# Reviewing a helical minibinder against an OmpA-like domain

The target was an OmpA-like domain-containing protein from Mesorhizobium sp.; domains of this family are best known for gripping the peptidoglycan of the bacterial cell wall. Every structure described here was modelled, and every change in binding was predicted rather than measured.

Target sequence: MYTLPKQGISCRQYEKRSPAQVALFFDSRSSVISPPVKRDLEKFANSIKDTRCNVELTALAAKEITGANAAKTNKDLAKQRIKAIMDIMTAIGIDSDRLIDTNVEYVGDKKPNTAKNRMATASLM

The starting binder was a 63-residue chain of four helices.

Starting design: SEKEIERILKKDKKLKQIIHSILQYRPKLSNEEILDLIKIYRKNMQDLLAIFRKWKAEALAAD

Structure prediction before any mutation:
């Protein structure tokens, strides 16, 4: 039977006691992670270092950049934001194998270019 | 077989970590059940993630 290594606190046990996600917001047309966002991400990353939690990364892409292929262009910006988040988390010591980008959703056809639509989420999995 | 699962997961790190996350909430899945989950992922990763979210929610509610 295929089984897991038993090092660290299981994510199931950890999640009973702790918030399951952090929301990260960006300025328009920027993938720069501001110091307050970086601090929140560092706290999240440090809290899970000794756990067996993986991190799911998702993002919403607003219509920040106009033109032909707006969906692809703005999804590429959102992917850059996920990459910046991954770089910070790996620099703190989270193994890159624990960081799982699962979805980038373009919402720019239906929703305005506001901070809540220029967002990435890091969630426990 | 267990060796087949190991070979598959070595080649796809995203799949490996999703399966490892599932096993933290369903640790007693058989090798056959894990292979069935791999088949689901290969058709559509989002379907496997939906199964994970359902099982995670069930396990946390039972705790």
């Amino acid at each position: 039977m295929y089984t897991l290594p038993k090092q660290g606190i299981s994510c199931r046990q950890y999640e009973k006691r702790s918030p399951a996600q952090v929301a990260l917001f960006f300025d328009s047309r920027s993938s720069v992670i501001s110091p307050p966002v970086k601090r929140d991400l560092e706290k999240f990353a440090n809290s899970i270092k000794d756990t067996r939690c993986n991190v799911e990364l998702t993002a919403l892409a607003a219509k920040e950049i106009t033109g032909a292929n707006a969906a692809k262009t703005n999804k590429d910006l959102a992917k850059q934001r996920i990459k910046a988040i991954m770089d910070i988390m790996t620099a703190i010591g989270i193994d890159s194998d624990r960081l799982i980008d699962t979805n980038v959703e373009y919402v720019g056809d239906k929703k305005p270019n506001t901070a809540k639509n220029r967002m990435a989420t890091a969630s426990l999995m | 077989s267990e060796k087949e699962i190991e070979r598959i997961l070595k080649k796809d790190k995203k799949l490996k970590q999703i399966i490892h996350s599932i096993l933290q909430y369903r640790p007693k899945l058989s090798n056959e059940e894990i292979l069935d989950l791999i088949k689901i992922y290969r058709k559509n990763m989002q379907d496997l993630l939906a199964i994970f979210r359902k099982w995670k929610a069930e396990a946390l509610a039972a705790d």

The site combined greasy and charged ground. Target Met1, Tyr2 and Leu4 offered a flexible hydrophobic edge, met by the binder's helix 1 and parts of helices 2 and 3. Helix 2 also ran past target Asn54, Arg52 and the stretch from Asp97 to Asp101. Helix 4 covered Thr102 and Met125 and reached the charged residues Glu56, Glu15, Arg12 and Lys16. The starting design was the first running best.

## Glutamate 2 to proline, alanine 59 to serine

This candidate carried glutamate 2 to proline and alanine 59 to serine. Bottom line on the pair: much poorer predicted binding, so the running best stayed in place. At the start of helix 1, Glu2 had lain against target Met1 and Tyr2, its side chain hydrogen-bonded to the backbone of Met1. Pro2 touched only Met1, and neighboring Glu6 also lost Tyr2. On helix 4, Ser59 gained a hydrogen bond to target Arg12, which Ala59 had only grazed. Proline was probably too small to cover Tyr2 as glutamate had.

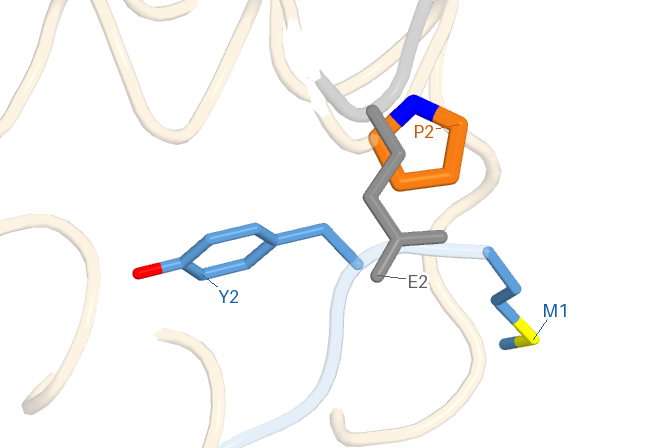
Glutamate 2 to proline beside target Met1 and Tyr2, with the old side chain in gray, the new one in orange and the target's residues in blue. Dashes in these pictures mark polar contacts in a single prediction; the text goes by what most predictions agree on, which may be fewer bonds.

## Isoleucine 5 to valine, glutamine 17 to methionine, serine 21 to isoleucine, methionine 45 to glutamate

Isoleucine 5 to valine, glutamine 17 to methionine, serine 21 to isoleucine and methionine 45 to glutamate, taken together vs. the running best: far weaker, by prediction. The set was dropped. In the middle of helix 2, Gln17 and Ser21 had both hydrogen-bonded to target Asn54, and Ser21 also to the backbone of Met125. Met17 and Ile21 kept only nonpolar contacts, a likely poor match for polar Asn54. Val5 still covered Tyr2, and Glu45 exchanged contact with Thr102 for a hydrogen bond to the backbone of Asn103. Unaltered Gln24 lost its contacts with Cys11 and Arg52. Four replacements came together, so the blame could not be divided.

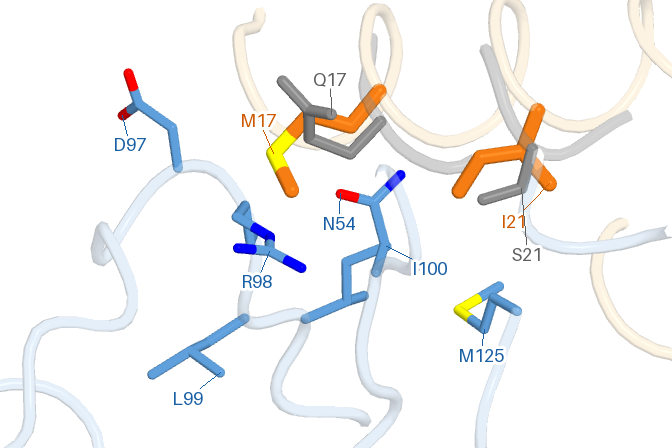
Glutamine 17 to methionine and serine 21 to isoleucine near target Asn54, Asp97, Ile100 and Met125.

## Isoleucine 18 to lysine, leucine 23 to aspartate, methionine 45 to leucine, arginine 53 to valine

The next binder carried isoleucine 18 to lysine, leucine 23 to aspartate, methionine 45 to leucine and arginine 53 to valine, and it was predicted to underperform the running best by a wide margin. The running best was kept. Its Leu23 covered target Tyr2 and Leu4, Met45 sat against Thr102, and Arg53 formed a salt bridge with Glu56; Ile18 only skimmed Ile100 and Met125. The model of the new complex was too uncertain to read contacts from. One plausible problem was the charged Asp23 in a greasy spot, but nothing separated it from the other three.

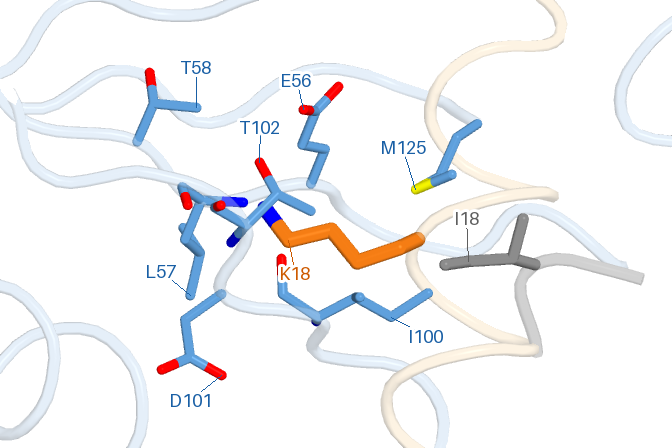
Isoleucine 18 to lysine, laid onto the earlier design's pose, near target Ile100, Thr102 and Met125.

## Tyrosine 25 to phenylalanine, methionine 45 to glutamine

For tyrosine 25 to phenylalanine with methionine 45 to glutamine, the affinity annotation was a large predicted decline from the running best, which therefore stood. Tyr25, at the end of helix 2, had rested on target Arg12 and hydrogen-bonded to Glu15. Phe25 kept the first contact and lost the second, presumably because it has no hydroxyl group. On helix 4, Gln45 gave up Thr102 for a hydrogen bond to the backbone of Asp101. Nearby, Gln46 and Leu49 also lost their hold on Thr102, and Asp63 lost its salt bridge with Lys16. Either replacement could have contributed.

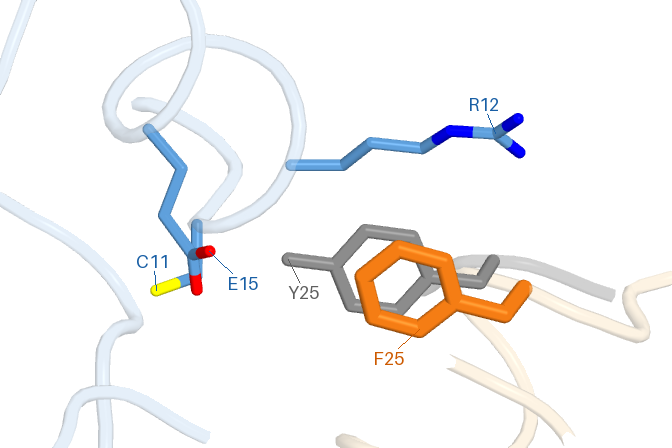
Tyrosine 25 to phenylalanine beside target Cys11, Arg12 and Glu15.

## Glutamate 6 to phenylalanine, serine 21 to tyrosine, glutamine 24 to methionine, aspartate 63 to glycine

Glutamate 6 to phenylalanine, serine 21 to tyrosine, glutamine 24 to methionine and aspartate 63 to glycine, when placed in the running best, were predicted to shift binding strongly in the unfavorable direction. None was carried forward. In the running best, Glu6 touched target Tyr2, Ser21 bonded to Asn54 and the backbone of Met125, Gln24 bonded to the backbones of Cys11 and Arg52, and Asp63 paired with Arg12 and Lys16. The new complex gave no dependable placement, so the fate of those contacts was unknown. Tyrosine is much bulkier than serine and may not have fitted at position 21, though the other three remained equally open to suspicion.

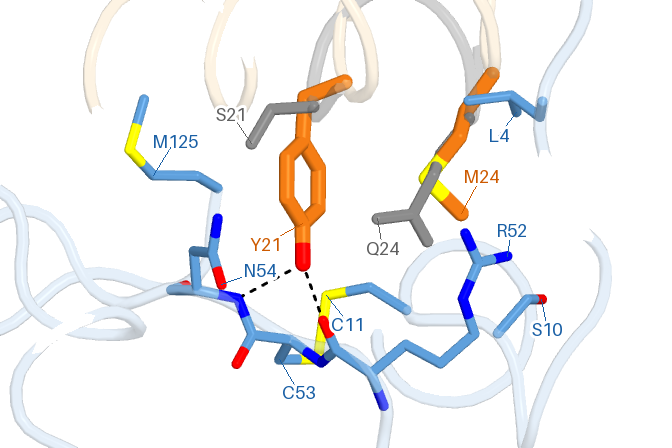
Glutamine 24 to methionine and serine 21 to tyrosine near target Cys11, Arg52, Asn54 and Met125.

## Lysine 28 to asparagine, aspartate 63 to glycine

The predicted effect of lysine 28 to asparagine and aspartate 63 to glycine on binding was strongly negative, and the running best remained. Residue 28, in a loop, only brushed target Met1 both before and after. Asp63, in the tail after helix 4, had formed salt bridges with target Arg12 and Lys16; Gly63 kept just a hydrogen bond from its own backbone to Lys16. The loss of negative charge facing two positive residues was the likelier cause, although the pair was not tested separately. Helix 2 also shifted its bonding: Gln17 lost its side-chain bond to Asn54, and Ser21 its bond to the backbone of Met125.

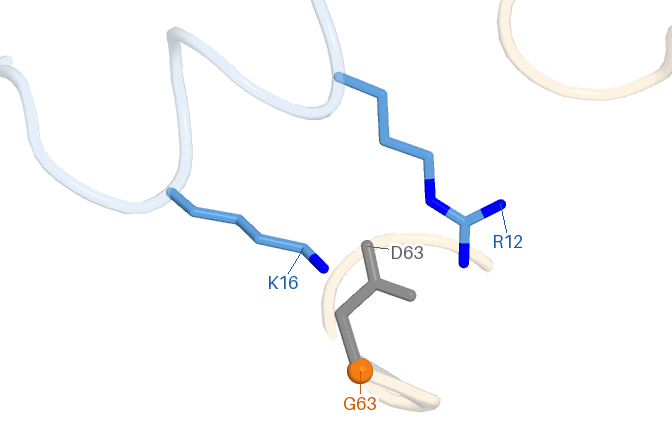
Aspartate 63 to glycine beside target Arg12 and Lys16.

## Glutamine 24 to lysine, tyrosine 25 to leucine, asparagine 31 to serine, leucine 60 to alanine

This candidate combined glutamine 24 to lysine, tyrosine 25 to leucine, asparagine 31 to serine and leucine 60 to alanine. Bottom line on the set: predicted binding was far poorer, and the running best was unchanged. There, Gln24 sat on target Arg52, Tyr25 on Arg12, Asn31 on Met1 with a side-chain bond to the backbone of Tyr2, and Leu60 on Glu15. The modelled pose was not reliable enough to show what replaced these. Lys24 would have put a positive charge near positive Arg52, a plausible source of trouble, but not one the set could isolate.

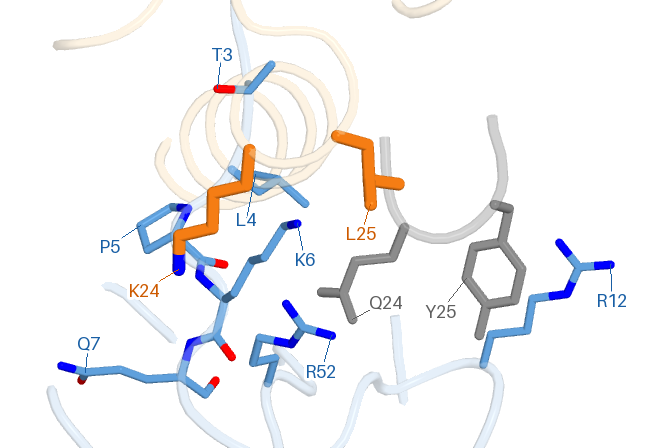
Glutamine 24 to lysine and tyrosine 25 to leucine, laid onto the earlier design's pose, near target Leu4, Arg12 and Arg52.

## Leucine 9 to isoleucine, lysine 56 to leucine

Leucine 9 to isoleucine plus lysine 56 to leucine vs. the running best: much weaker, as predicted by the model. The running best was retained. At the end of helix 1, Ile9 still covered target Tyr2 as Leu9 had. On helix 4, Lys56 had formed a salt bridge with Glu15 and a hydrogen bond to the backbone of Leu124; Leu56 merely grazed Glu15. Losing the positive charge opposite Glu15 probably mattered, though the two replacements were never separated. Glu2 also lost its bond to the backbone of Met1.

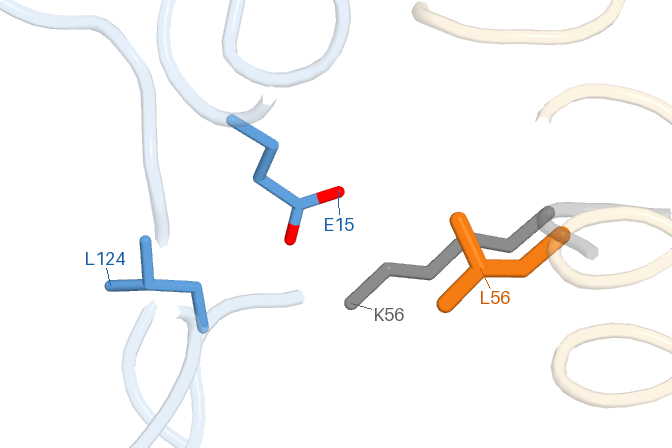
Lysine 56 to leucine beside target Glu15 and Leu124.

## Lysine 14 to arginine, alanine 59 to lysine

Here the binder carried lysine 14 to arginine and alanine 59 to lysine, and it was expected to underperform the running best, by a plain margin rather than a large one. It was set aside. Near the start of helix 2, Arg14 kept Lys14's contact with target Ile100 and its salt bridge with Asp101, but lost the side-chain bond to the backbone of Asp101. On helix 4, Lys59 lay against Arg12, where Ala59 had hardly touched it. Those two like charges probably repelled each other, though Arg14 could have shared in the loss.

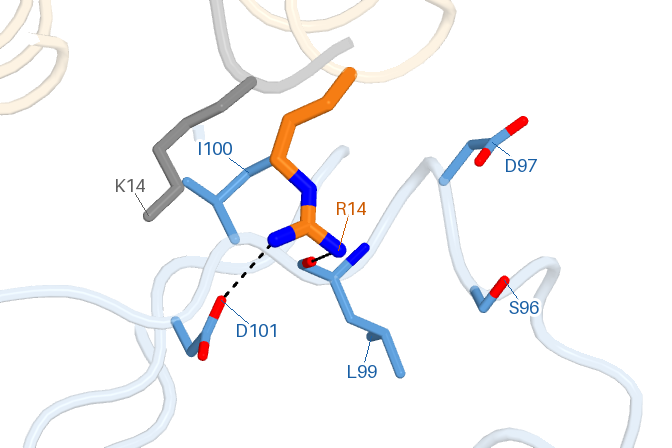
Lysine 14 to arginine near target Asp97, Ile100 and Asp101.

## Isoleucine 18 to glutamate, serine 21 to alanine

For isoleucine 18 to glutamate and serine 21 to alanine, the affinity annotation was again a large predicted decline from the running best, which held its place. Residue 18, midway along helix 2, grazed target Ile100 and Met125 before and after. Ala21 still touched Met125 but lost Ser21's bonds to Asn54 and to the backbone of Met125. Gln17 let go of Asn54 with its side chain and bonded instead to the backbones of Asp97 and Leu99. Alanine's inability to hydrogen-bond through its side chain was a likely factor, but the new charge at 18 could not be excluded.

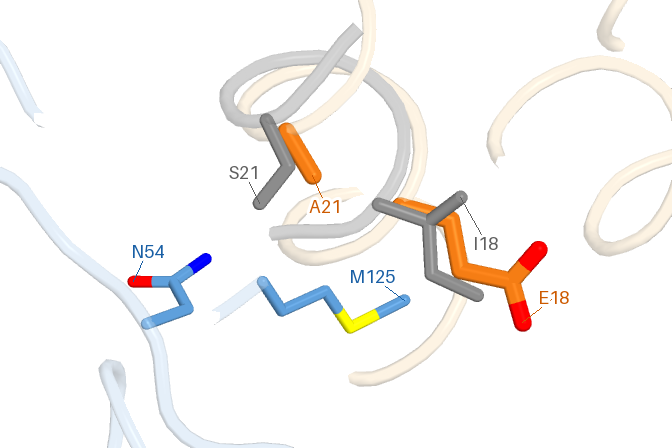
Serine 21 to alanine and isoleucine 18 to glutamate near target Asn54 and Met125.

## Asparagine 31 to serine, arginine 53 to asparagine

Asparagine 31 to serine and arginine 53 to asparagine, when placed in the running best, were predicted to move binding sharply in the unfavorable direction. The running best did not change. Its Asn31, on helix 3, touched target Met1 and bonded through its side chain to the backbone of Tyr2, while Arg53, on helix 4, held Glu56 in a salt bridge. The new complex could not be placed with confidence. Neutral Asn53 could not have restored that salt bridge, which may explain part of the drop; the share due to Ser31 was unclear.

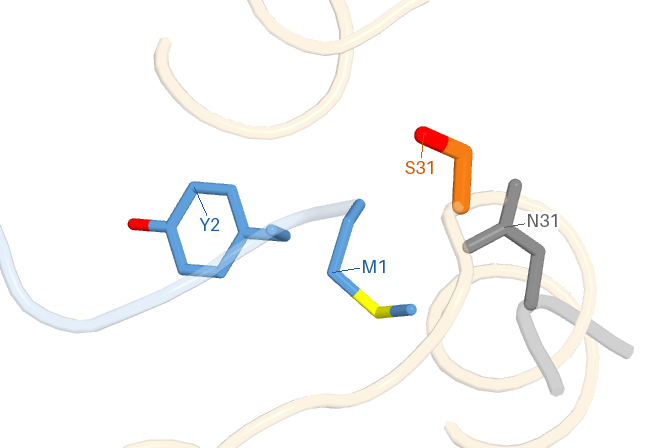
Asparagine 31 to serine beside target Met1 and Tyr2.

## Isoleucine 5 to leucine, serine 21 to threonine

The predicted effect of isoleucine 5 to leucine and serine 21 to threonine on binding was negative, plainly but not drastically, and the pair was not adopted. On helix 1, Ile5 had covered target Tyr2; Leu5 made no lasting contact, and Glu2 drew away from Tyr2 as well. Thr21 kept the bond to Asn54 and the contact with Met125, losing only the bond to the backbone of Met125. Weaker cover over Tyr2 was a reasonable explanation, though Thr21 may have contributed.

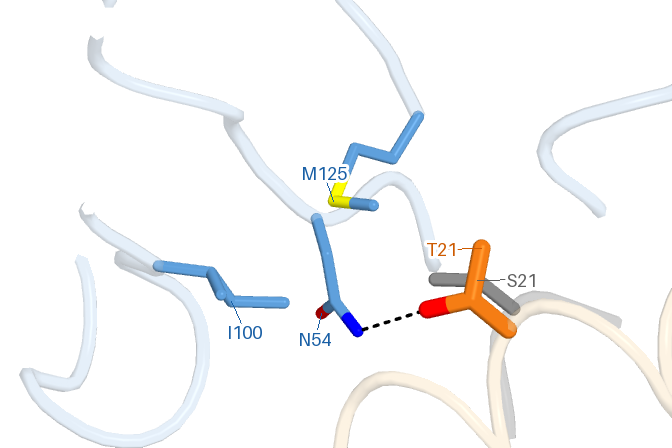
Serine 21 to threonine near target Asn54, Ile100 and Met125.

## Isoleucine 18 to tyrosine, lysine 56 to serine

This candidate carried isoleucine 18 to tyrosine and lysine 56 to serine. Bottom line on the two: much poorer binding was predicted, and the running best stood. The model gave no trustworthy position for the binder, so only the old contacts could be discussed. Ile18 had just reached target Ile100 and Met125, while Lys56 had paired with Glu15 and bonded to the backbone of Leu124. Neutral Ser56 could not replace the charge pairing, a probable cost, but the bulk of Tyr18 was an equally open question.

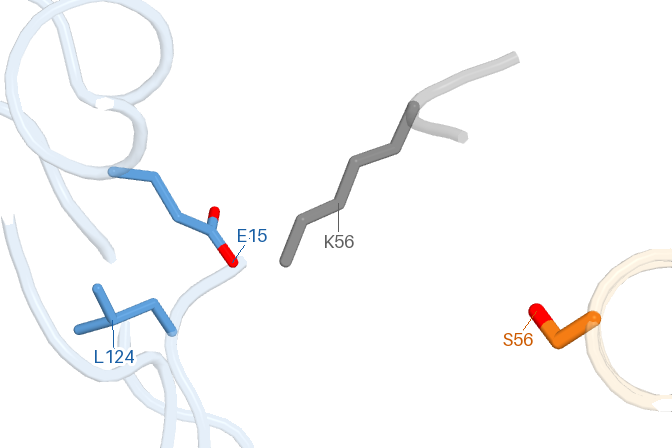
Lysine 56 to serine, laid onto the earlier design's pose, beside target Glu15 and Leu124.

## Leucine 9 to glutamine, leucine 29 to methionine, asparagine 31 to proline, leucine 60 to glycine

Leucine 9 to glutamine, leucine 29 to methionine, asparagine 31 to proline and leucine 60 to glycine vs. the running best: far weaker in the prediction. All four were discarded. Gln9 lost target Tyr2, Gly60 lost Glu15, and Met29 lost even the faint touch on Met1 that Leu29 had made. Pro31 only skimmed Tyr2, without Asn31's contact with Met1 or its bond to the backbone of Tyr2. Glu2 and Glu6 loosened too. Proline's lack of a polar side chain may have hurt at 31, but the losses were too widespread to assign.

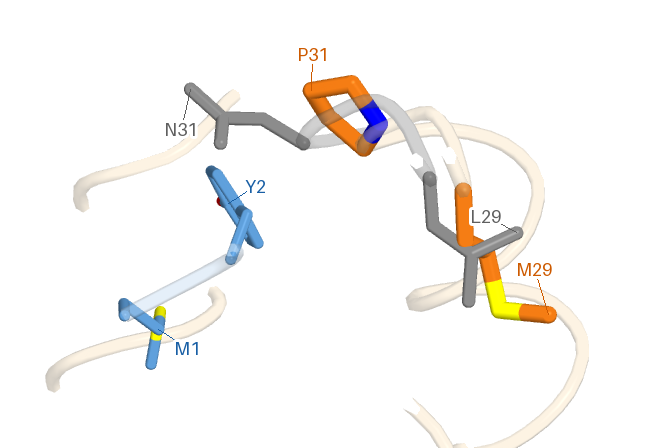
Asparagine 31 to proline and leucine 29 to methionine near target Met1 and Tyr2.

## Lysine 14 to arginine, leucine 49 to isoleucine

The binder with lysine 14 to arginine and leucine 49 to isoleucine was predicted to match the running best, more or less. With no clear gain, it was not carried forward. Arg14 again kept target Ile100 and the salt bridge with Asp101 while losing the bond to the backbone of Asp101. Ile49, on helix 4, held Thr102 as Leu49 had. Arginine likely sufficed because it preserved the positive charge. The same arginine had earlier accompanied Lys59 in a weaker candidate, which shifted suspicion toward Lys59 without proving it.

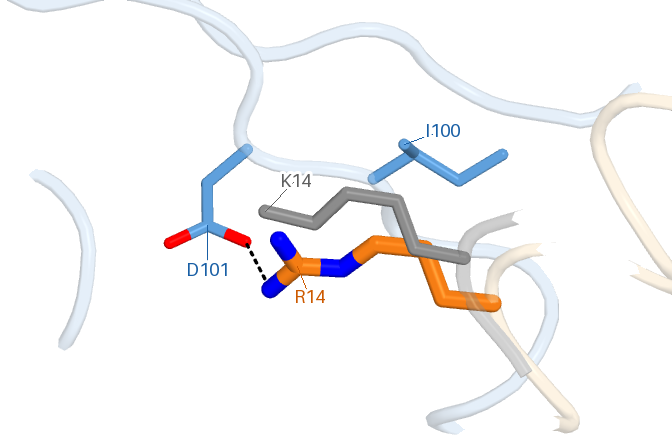
Lysine 14 to arginine beside target Ile100 and Asp101.

## Lysine 14 to leucine, leucine 23 to methionine

For lysine 14 to leucine with leucine 23 to methionine, the affinity annotation was a large predicted decline from the running best, which was kept. Leu14 still touched target Ile100 but lost both the salt bridge with Asp101 and the bond to its backbone. Met23, on helix 2, covered Tyr2 and Leu4 as before and added Thr3. His20 and Tyr25 also gained contacts, with Pro5 and Cys11 respectively. Leucine's lack of charge opposite Asp101 was the likelier weakness, since Met23 lost no contact, but the pair was not split.

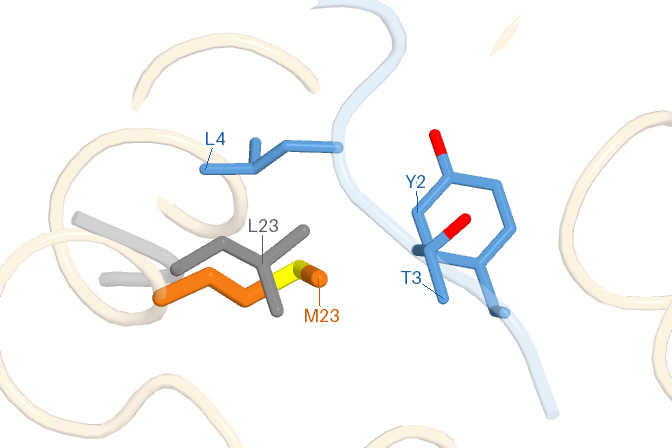
Leucine 23 to methionine near target Tyr2, Thr3 and Leu4.

## Glutamate 6 to leucine, leucine 9 to glycine, lysine 13 to isoleucine, glutamine 24 to glutamate

Glutamate 6 to leucine, leucine 9 to glycine, lysine 13 to isoleucine and glutamine 24 to glutamate, when placed in the running best, were predicted to shift binding favorably, by a plain margin. This candidate became the new running best. Leu6 kept target Tyr2, while Gly9 lost it. Ile13, at the start of helix 2, stayed against Asp97 without Lys13's salt bridge. Glu24 formed a salt bridge with Arg52, bonded to Ser10 and touched Leu4, in place of Gln24's bonds to the backbones of Cys11 and Arg52. Opposite charges at Glu24 and Arg52 probably suited each other, but no single replacement could claim the gain.

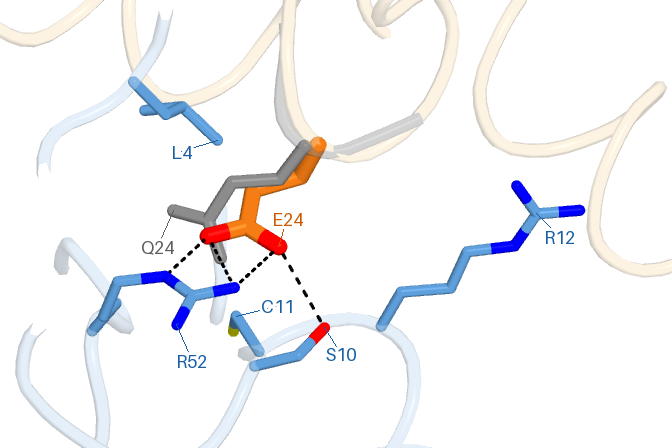
Glutamine 24 to glutamate near target Leu4, Ser10, Cys11 and Arg52.

## Glutamate 2 to lysine, leucine 6 to tryptophan

The predicted effect of glutamate 2 to lysine and leucine 6 to tryptophan on binding was positive, again by a plain margin, and this candidate replaced the running best. Lys2 lay against both target Met1 and Tyr2, where Glu2 had by then kept only Tyr2. Trp6 just grazed Tyr2, less than Leu6 had. Glu24, itself unaltered, added contacts with Cys11 and Arg52 and a side-chain bond to the backbone of Cys11. The direct contacts of the two new residues did not fully explain the gain, and their shares remained unknown.

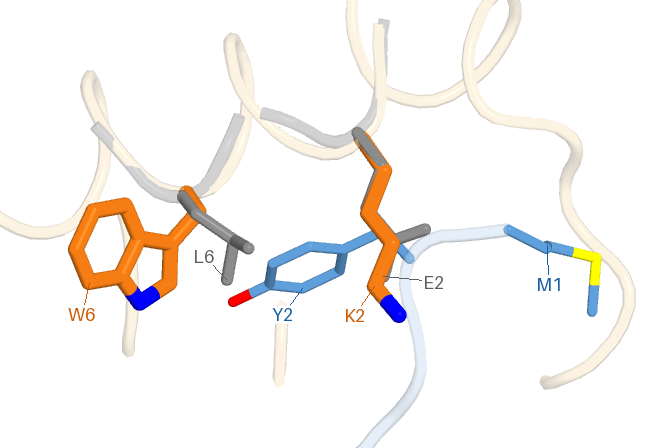
Glutamate 2 to lysine and leucine 6 to tryptophan beside target Met1 and Tyr2.

## The overall best

The last candidate was the best overall by prediction. It differed from the start by Lys2, Trp6, Gly9, Ile13 and Glu24.

Final design: SKKEIWRIGKKDIKLKQIIHSILEYRPKLSNEEILDLIKIYRKNMQDLLAIFRKWKAEALAAD

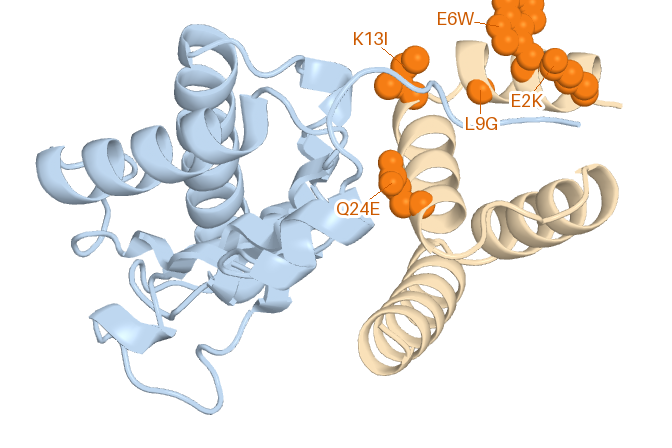
The whole final complex, with the target in pale blue, the binder in pale orange and the side chains that differ from the start as orange spheres.

## What this target wants from a binder

The predictions favored a binder whose helix 2 carries the center of the interface. Positions 17 and 21 appeared to need small or medium polar side chains for target Asn54: every replacement there came in a weaker candidate, though always with company. Position 14 favored a positive charge facing Asp101, with arginine roughly as good as lysine in one pairing. At 24, glutamate suited Arg52, Ser10 and Cys11; lysine and methionine appeared only in much weaker sets. Tyrosine at 25 and leucine at 23 were best left alone.

On helix 4 and the tail, the predictions favored charge matching: Arg53 for target Glu56, Lys56 for Glu15, and Asp63 for Arg12 and Lys16. Neutral replacements at all three fell in much weaker candidates. A positive charge at 59, close to Arg12, looked unwise.

Around target Met1 and Tyr2, the predictions favored keeping Ile5 and Asn31, with lysine at 2 and tryptophan at 6, a pair tested only together. Not every contact was essential: the better designs gave up residue 9's hold on Tyr2 and residue 13's salt bridge with Asp97. Proline at 2 or 31 was best avoided, as were charged side chains at 18 or 23, though each of these was tried only alongside other replacements.